# Minibinder mutations against a DksA C4-type domain-containing protein

The target was a DksA C4-type domain-containing protein from Candidatus Lokiarchaeota archaeon. Its site combined a helical face, rich in aliphatic and basic side chains, with neighbouring loops and aromatic strand residues.

Target sequence: MNKKRLIKIDNLRLRKIRKNLRELLLQVVTQKMEQIINTQNKILDNESLSYEKKMGKVKELEKKLQELKLIRRSAPLSCSTCHRVDIDLMYNPTVNSWYCEECYEFNQKSTPGWFP

Starting 77-residue minibinder: MTRKEKVDELLDEPAEKFEELLREAFEESGFKDEEKMDEQVESQVSKFRRHLQAYFDILAESDDDELIEKFKEVFDQ

This is the structural model for those sequences.
Amino acid sequence: MNKKRLIKIDNLRLRKIRKNLRELLLQVVTQKMEQIINTQNKILDNESLSYEKKMGKVKELEKKLQELKLIRRSAPLSCSTCHRVDIDLMYNPTVNSWYCEECYEFNQKSTPGWFP
Amino acid sequence: MTRKEKVDELLDEPAEKFEELLREAFEESGFKDEEKMDEQVESQVSKFRRHLQAYFDILAESDDDELIEKFKEVFDQ
């Protein structure tokens, strides 16, 4: 039966948990990134620091910004094509990945052997 | 007890609820490949814990009790 290969996740509680935690995480990460950027700008405007010290401190903070950007981009149970978390998802065991219904249908038309 | 161990303890209840809902979705769909199900559940729960860890790490720096209460509210609804 073709439909037994698709797992539809339309649980309202699971969707609500994913959306609400994502929003809280993004709020906290965005605030932290803004603080780091403001600190970088203060360092660059500090006439008491040599160019070498400015660049060293800014580069250290830039590493932390890159780590936060990676956290911001990843989410559990997100669509592998559009990356949304606020919609119901379908599991495709053929490619071992999750998709929203719209992206699944698009990929099914484009690469039907991978999206039965 | 280490800081990591204390944070992991705080994550247990949210992660268990997330896992329960995900396994329920697999069961309701009639998915029969238990090995793939276990692999996916473990993978997604691990990502979920990593996200919560990042959230709490940032909160520990801010001392913002309001954000902790908002986190708790996610599981009351």

All structures were predicted, and every effect came from comparing computed interfaces rather than from measurement. Mutations always refer to the binder.

## Y55I and E61Y

Y55I with E61Y left predicted binding about level with the start, which remained the current lead. On helix 2, isoleucine kept tyrosine's packing against target L24 and L25 but missed V28. E61Y gave up a salt bridge to target K32, at no evident net cost.

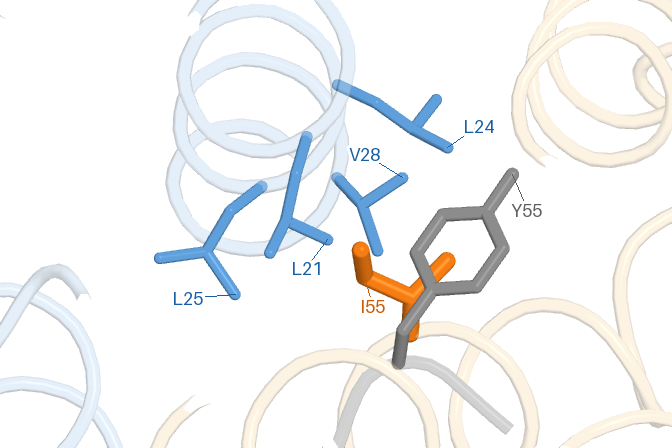
Y55I by target L21, L24, L25 and V28, with the old side chain gray, the new orange and target residues blue. In every panel, a dashed line is a polar contact in that particular model; some don't hold up in repeat predictions, and the text doesn't count them.

## F18D and Q40T

Introduced into the current lead, F18D and Q40T produced a loss in predicted binding. Binder F18, on helix 1, had covered target L14 and L77, while binder Q40, on helix 2, had hydrogen-bonded to target N96 and W98. The mutant could not be placed reliably, so buried charge and shortened reach were only possible explanations.

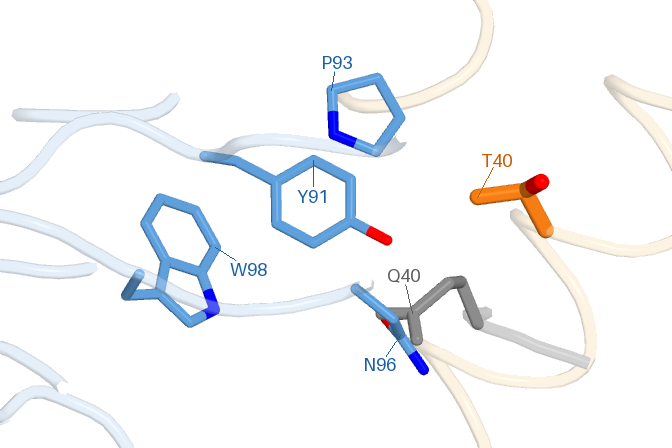
Q40T by target Y91, P93, N96 and W98.

## F18R and F48L

Computationally, the binder carrying F18R and F48L bound less favorably than the current lead. Binder F48, on helix 2, had rested against target L21 and P76. No dependable pose emerged, though removing both rings probably weakened hydrophobic packing.

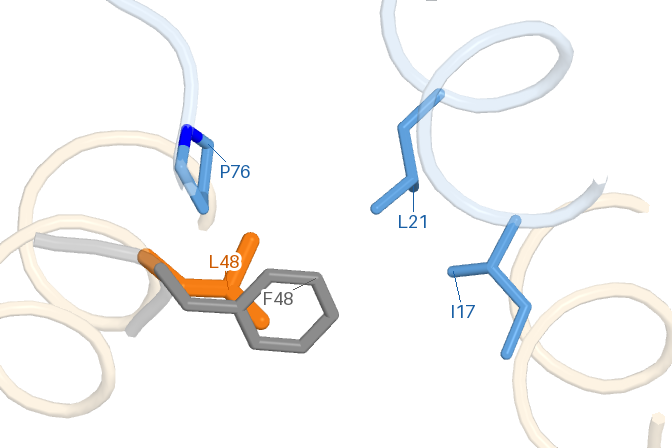
F48L near target I17, L21 and P76.

## K36E and S62Q

Set against the current lead, the K36E and S62Q mutant was superior in predicted binding and replaced it. Helix 2 lost lysine's hydrogen bond to the backbone of target P93, while the loop glutamine grazed target V28, Q31, K32 and Q35. A more negative binder may have suited this basic target, but neither mutation was tested alone.

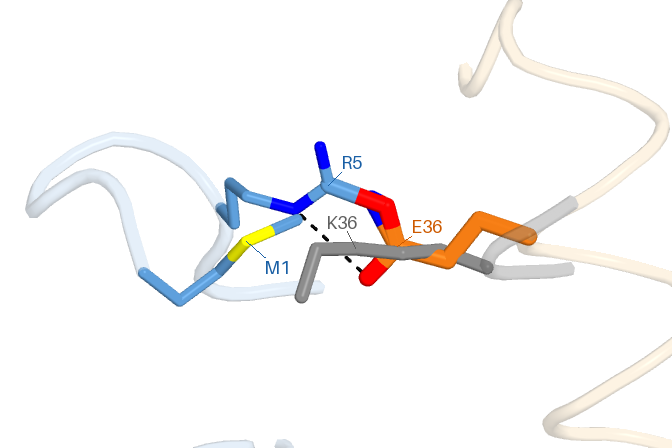
K36E near target M1 and R5, with the old binder laid onto the new pose.

## F31R and F75V

Adopting F31R and F75V would have meant a loss of predicted binding. The binder's loop residue F31 had contacted target I7, and its helix 3 residue F75 had contacted target I17. Charged or smaller replacements presumably covered these isoleucines poorly, although the mutant's placement was uncertain.

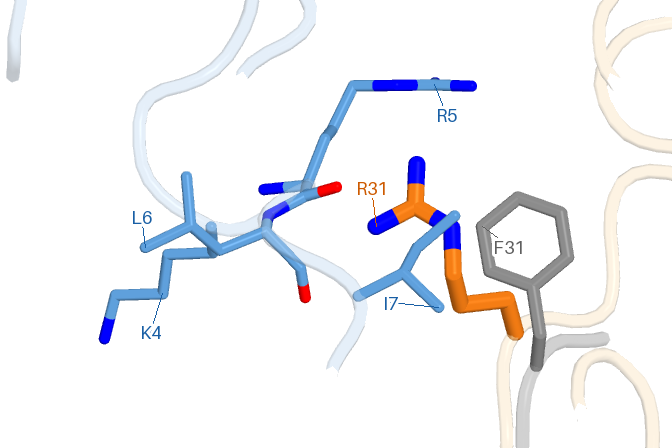
F31R near target K4, R5, L6 and I7, with the mutant laid onto the earlier design's pose.

## E36D and H51Q

With E36D and H51Q in place, the binder was expected to bind much as before, and the current lead stayed. Neither acid at binder position 36 made a lasting contact. Further along helix 2, glutamine lost histidine's hydrogen bond to target S74 but still lay against P76.

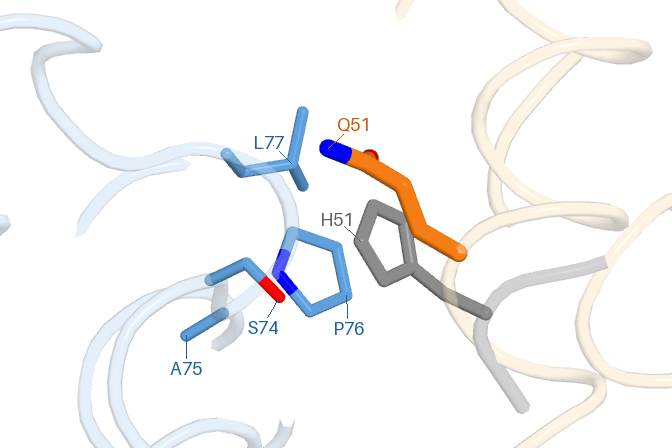
H51Q beside target S74, A75, P76 and L77.

## P14L and H51Q

P14L with H51Q moved predicted binding sharply upward, and both were carried forward. Glutamine now hydrogen-bonded to the backbone of target A75 in place of histidine's bond to S74. Binder position 14 had no stable contact before or after. Since H51Q had brought no gain alongside E36D, removing proline may have helped by steadying helix 1, an inference the contacts could not confirm.

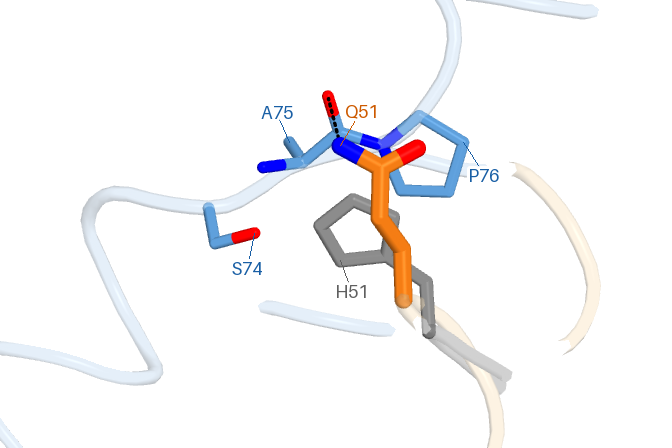
H51Q beside target S74, A75 and P76.

## S43N and Q51I

S43N and Q51I produced a gain in predicted binding and joined the current lead. On helix 2, asparagine only brushed target N96, to which serine had hydrogen-bonded. Isoleucine exchanged glutamine's hydrogen bond for packing across target S74, A75 and P76, suggesting that nonpolar cover suited this loop.

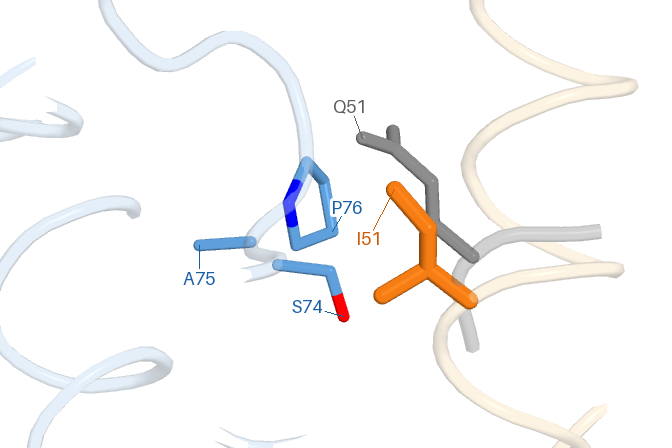
Q51I beside target S74, A75 and P76.

## E24Y and F71W

In the calculations, the binder carrying E24Y and F71W bound far less favorably than the current lead. On helix 1, tyrosine lost glutamate's faint contact with target R13. On helix 3, tryptophan retained target L21, L24 and L25 but lost V28. The larger ring may have fitted poorly, or the lost negative charge may have mattered.

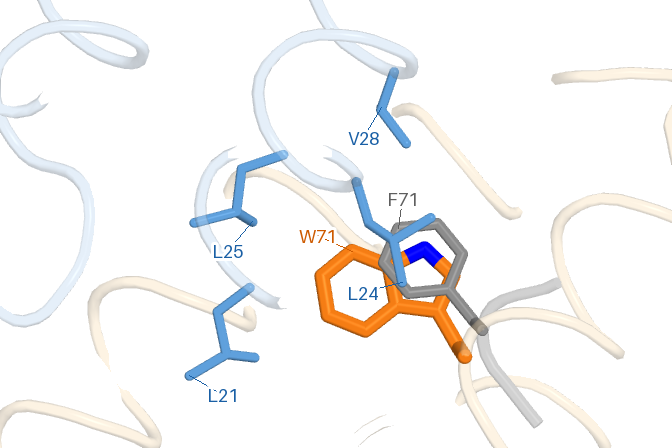
F71W among target L21, L24, L25 and V28.

## F48A and A54Q

Against the current lead, the F48A and A54Q mutant was inferior in modelled binding. Alanine at binder position 48 still met target P76 but no longer reached target L21, probably leaving a gap. Also on helix 2, glutamine merely skimmed target I71, where alanine had packed.

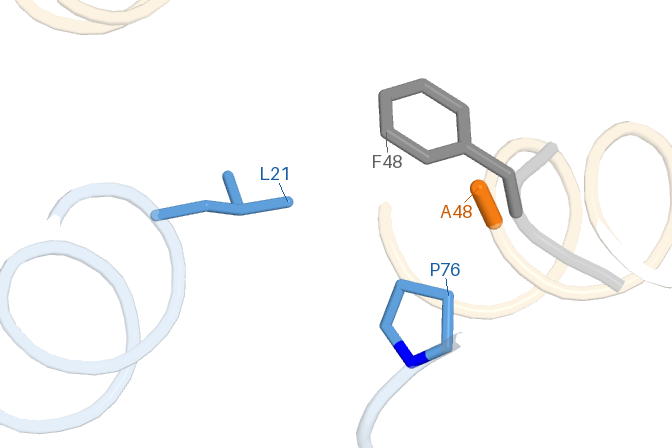
F48A near target L21 and P76.

## K32E and I51G

Taking on K32E and I51G would have cost predicted binding. Binder loop position 32 stayed at the fringe of target R5 with either charge. Glycine surrendered nearly all the packing on target S74 to P76 and may have loosened helix 2, making it the likelier cause.

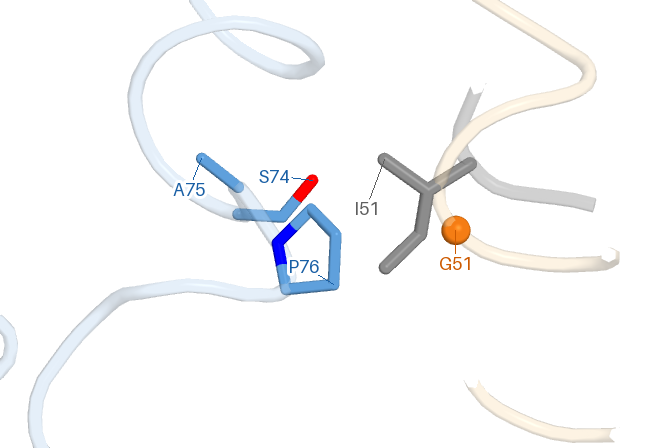
I51G beside target S74, A75 and P76.

## L22R and Y55F

With L22R and Y55F in place, the binder was expected to bind worse. On helix 1, arginine traded light contact with target L14 and L77 for a hydrogen bond to I9's backbone and a salt bridge to D10. Phenylalanine still packed against target L25, V29 and I71 but lost tyrosine's hydrogen bonds to target R22 and the backbone of I71, R72 and S74. The missing hydroxyl plausibly outweighed arginine's new contacts.

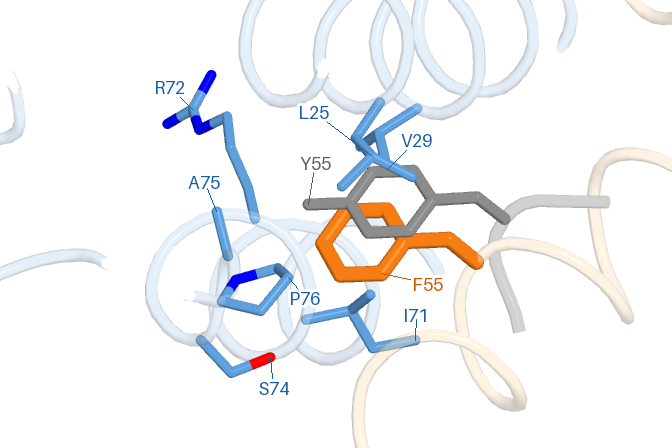
Y55F among target L25, V29, I71, R72, S74, A75 and P76.

## L21E and E36W

L21E with E36W sent predicted binding steeply downward. Binder L21, on helix 1, had nestled against target R13, L14 and I17. Glutamate gained a salt bridge to target R13 but lost L14, while tryptophan reached target P93. Burying a carboxylate may have cost more than the pairing returned.

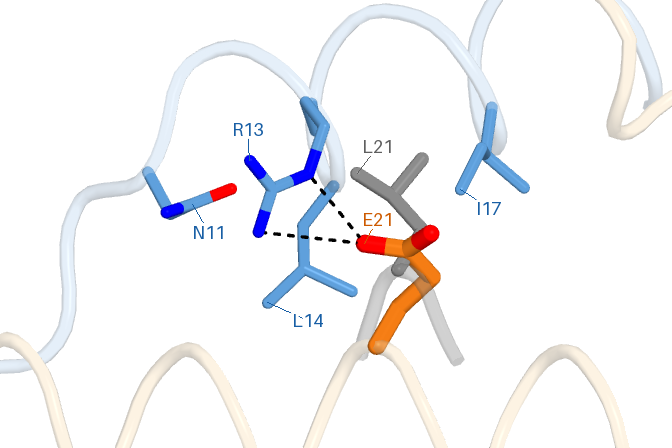
L21E by target N11, R13, L14 and I17.

## L21K and F71P

Introduced together, L21K and F71P produced a large loss in predicted binding. Lysine kept only target I17, and proline only target L24. Beyond the lost packing, lysine may have been repelled by target R13, and proline probably disrupted helix 3.

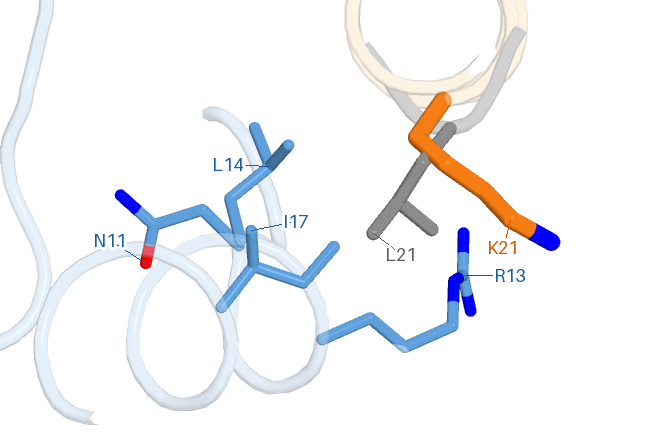
L21K by target N11, R13, L14 and I17.

## I51Q and F75I

Computationally, the binder carrying I51Q and F75I bound less well than the current lead. Glutamine retained target P76 but lost S74 and A75. Binder position 75 lost its packing on target I17 and its backbone hydrogen bond to R13. Either loss could have explained the decline.

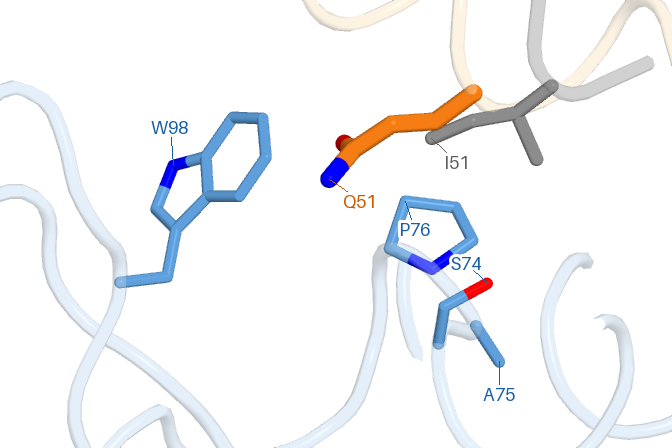
I51Q near target S74, A75, P76 and W98.

## Q44V and Q62S

The Q44V and Q62S mutant was indistinguishable from the current lead in predicted binding and was not adopted. On helix 2, valine contacted target Y91 and W98 instead of L77. The loop serine lost glutamine's hydrogen bond to the backbone of target V28. These changes may have cancelled, or each mattered little.

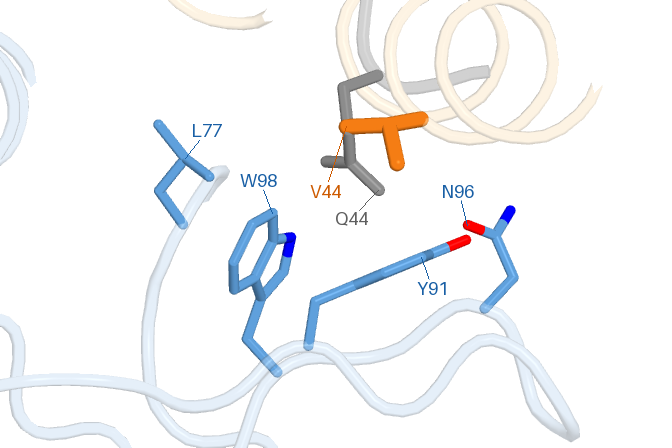
Q44V near target L77, Y91, N96 and W98.

## The resulting design and the target's preferences

The best design carried P14L, K36E, S43N, H51I and S62Q. It had a confidently modelled interface and far better predicted binding than the start.

Final sequence: MTRKEKVDELLDELAEKFEELLREAFEESGFKDEEEMDEQVENQVSKFRRILQAYFDILAEQDDDELIEKFKEVFDQ

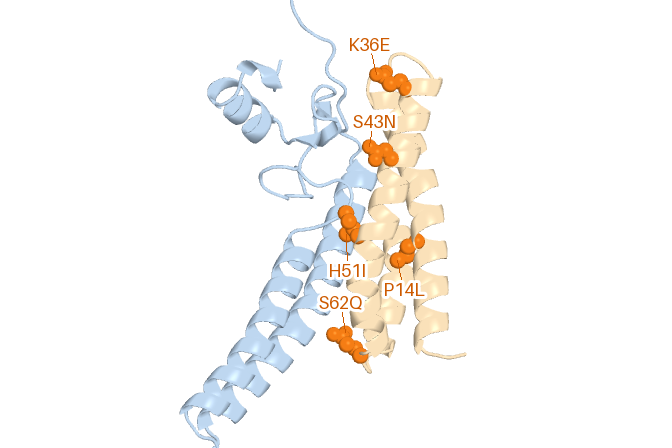
The final complex, with the target pale blue, the binder pale orange and side chains differing from the start as orange spheres.

Because mutations came in pairs, preferences at single positions remained inferences. The predictions favored hydrophobic cover of the target's helical face by binder L21, F48, F71 and F75, with binder F31 over target I7 and W98. Around target S74 to P76, they favored isoleucine at binder position 51 and a tyrosine, hydroxyl included, at 55. They also supported keeping binder F18, hydrogen-bonding glutamines at 40 and 62, and leucine rather than proline at 14.

The binder changes to avoid, by these predictions, were charge at 18, 21, 22 or 31, smaller side chains at 48 or 75, glycine at 51, and tryptophan or proline at 71. Mutants that gained a salt bridge at the expense of a leucine were predicted to bind worse.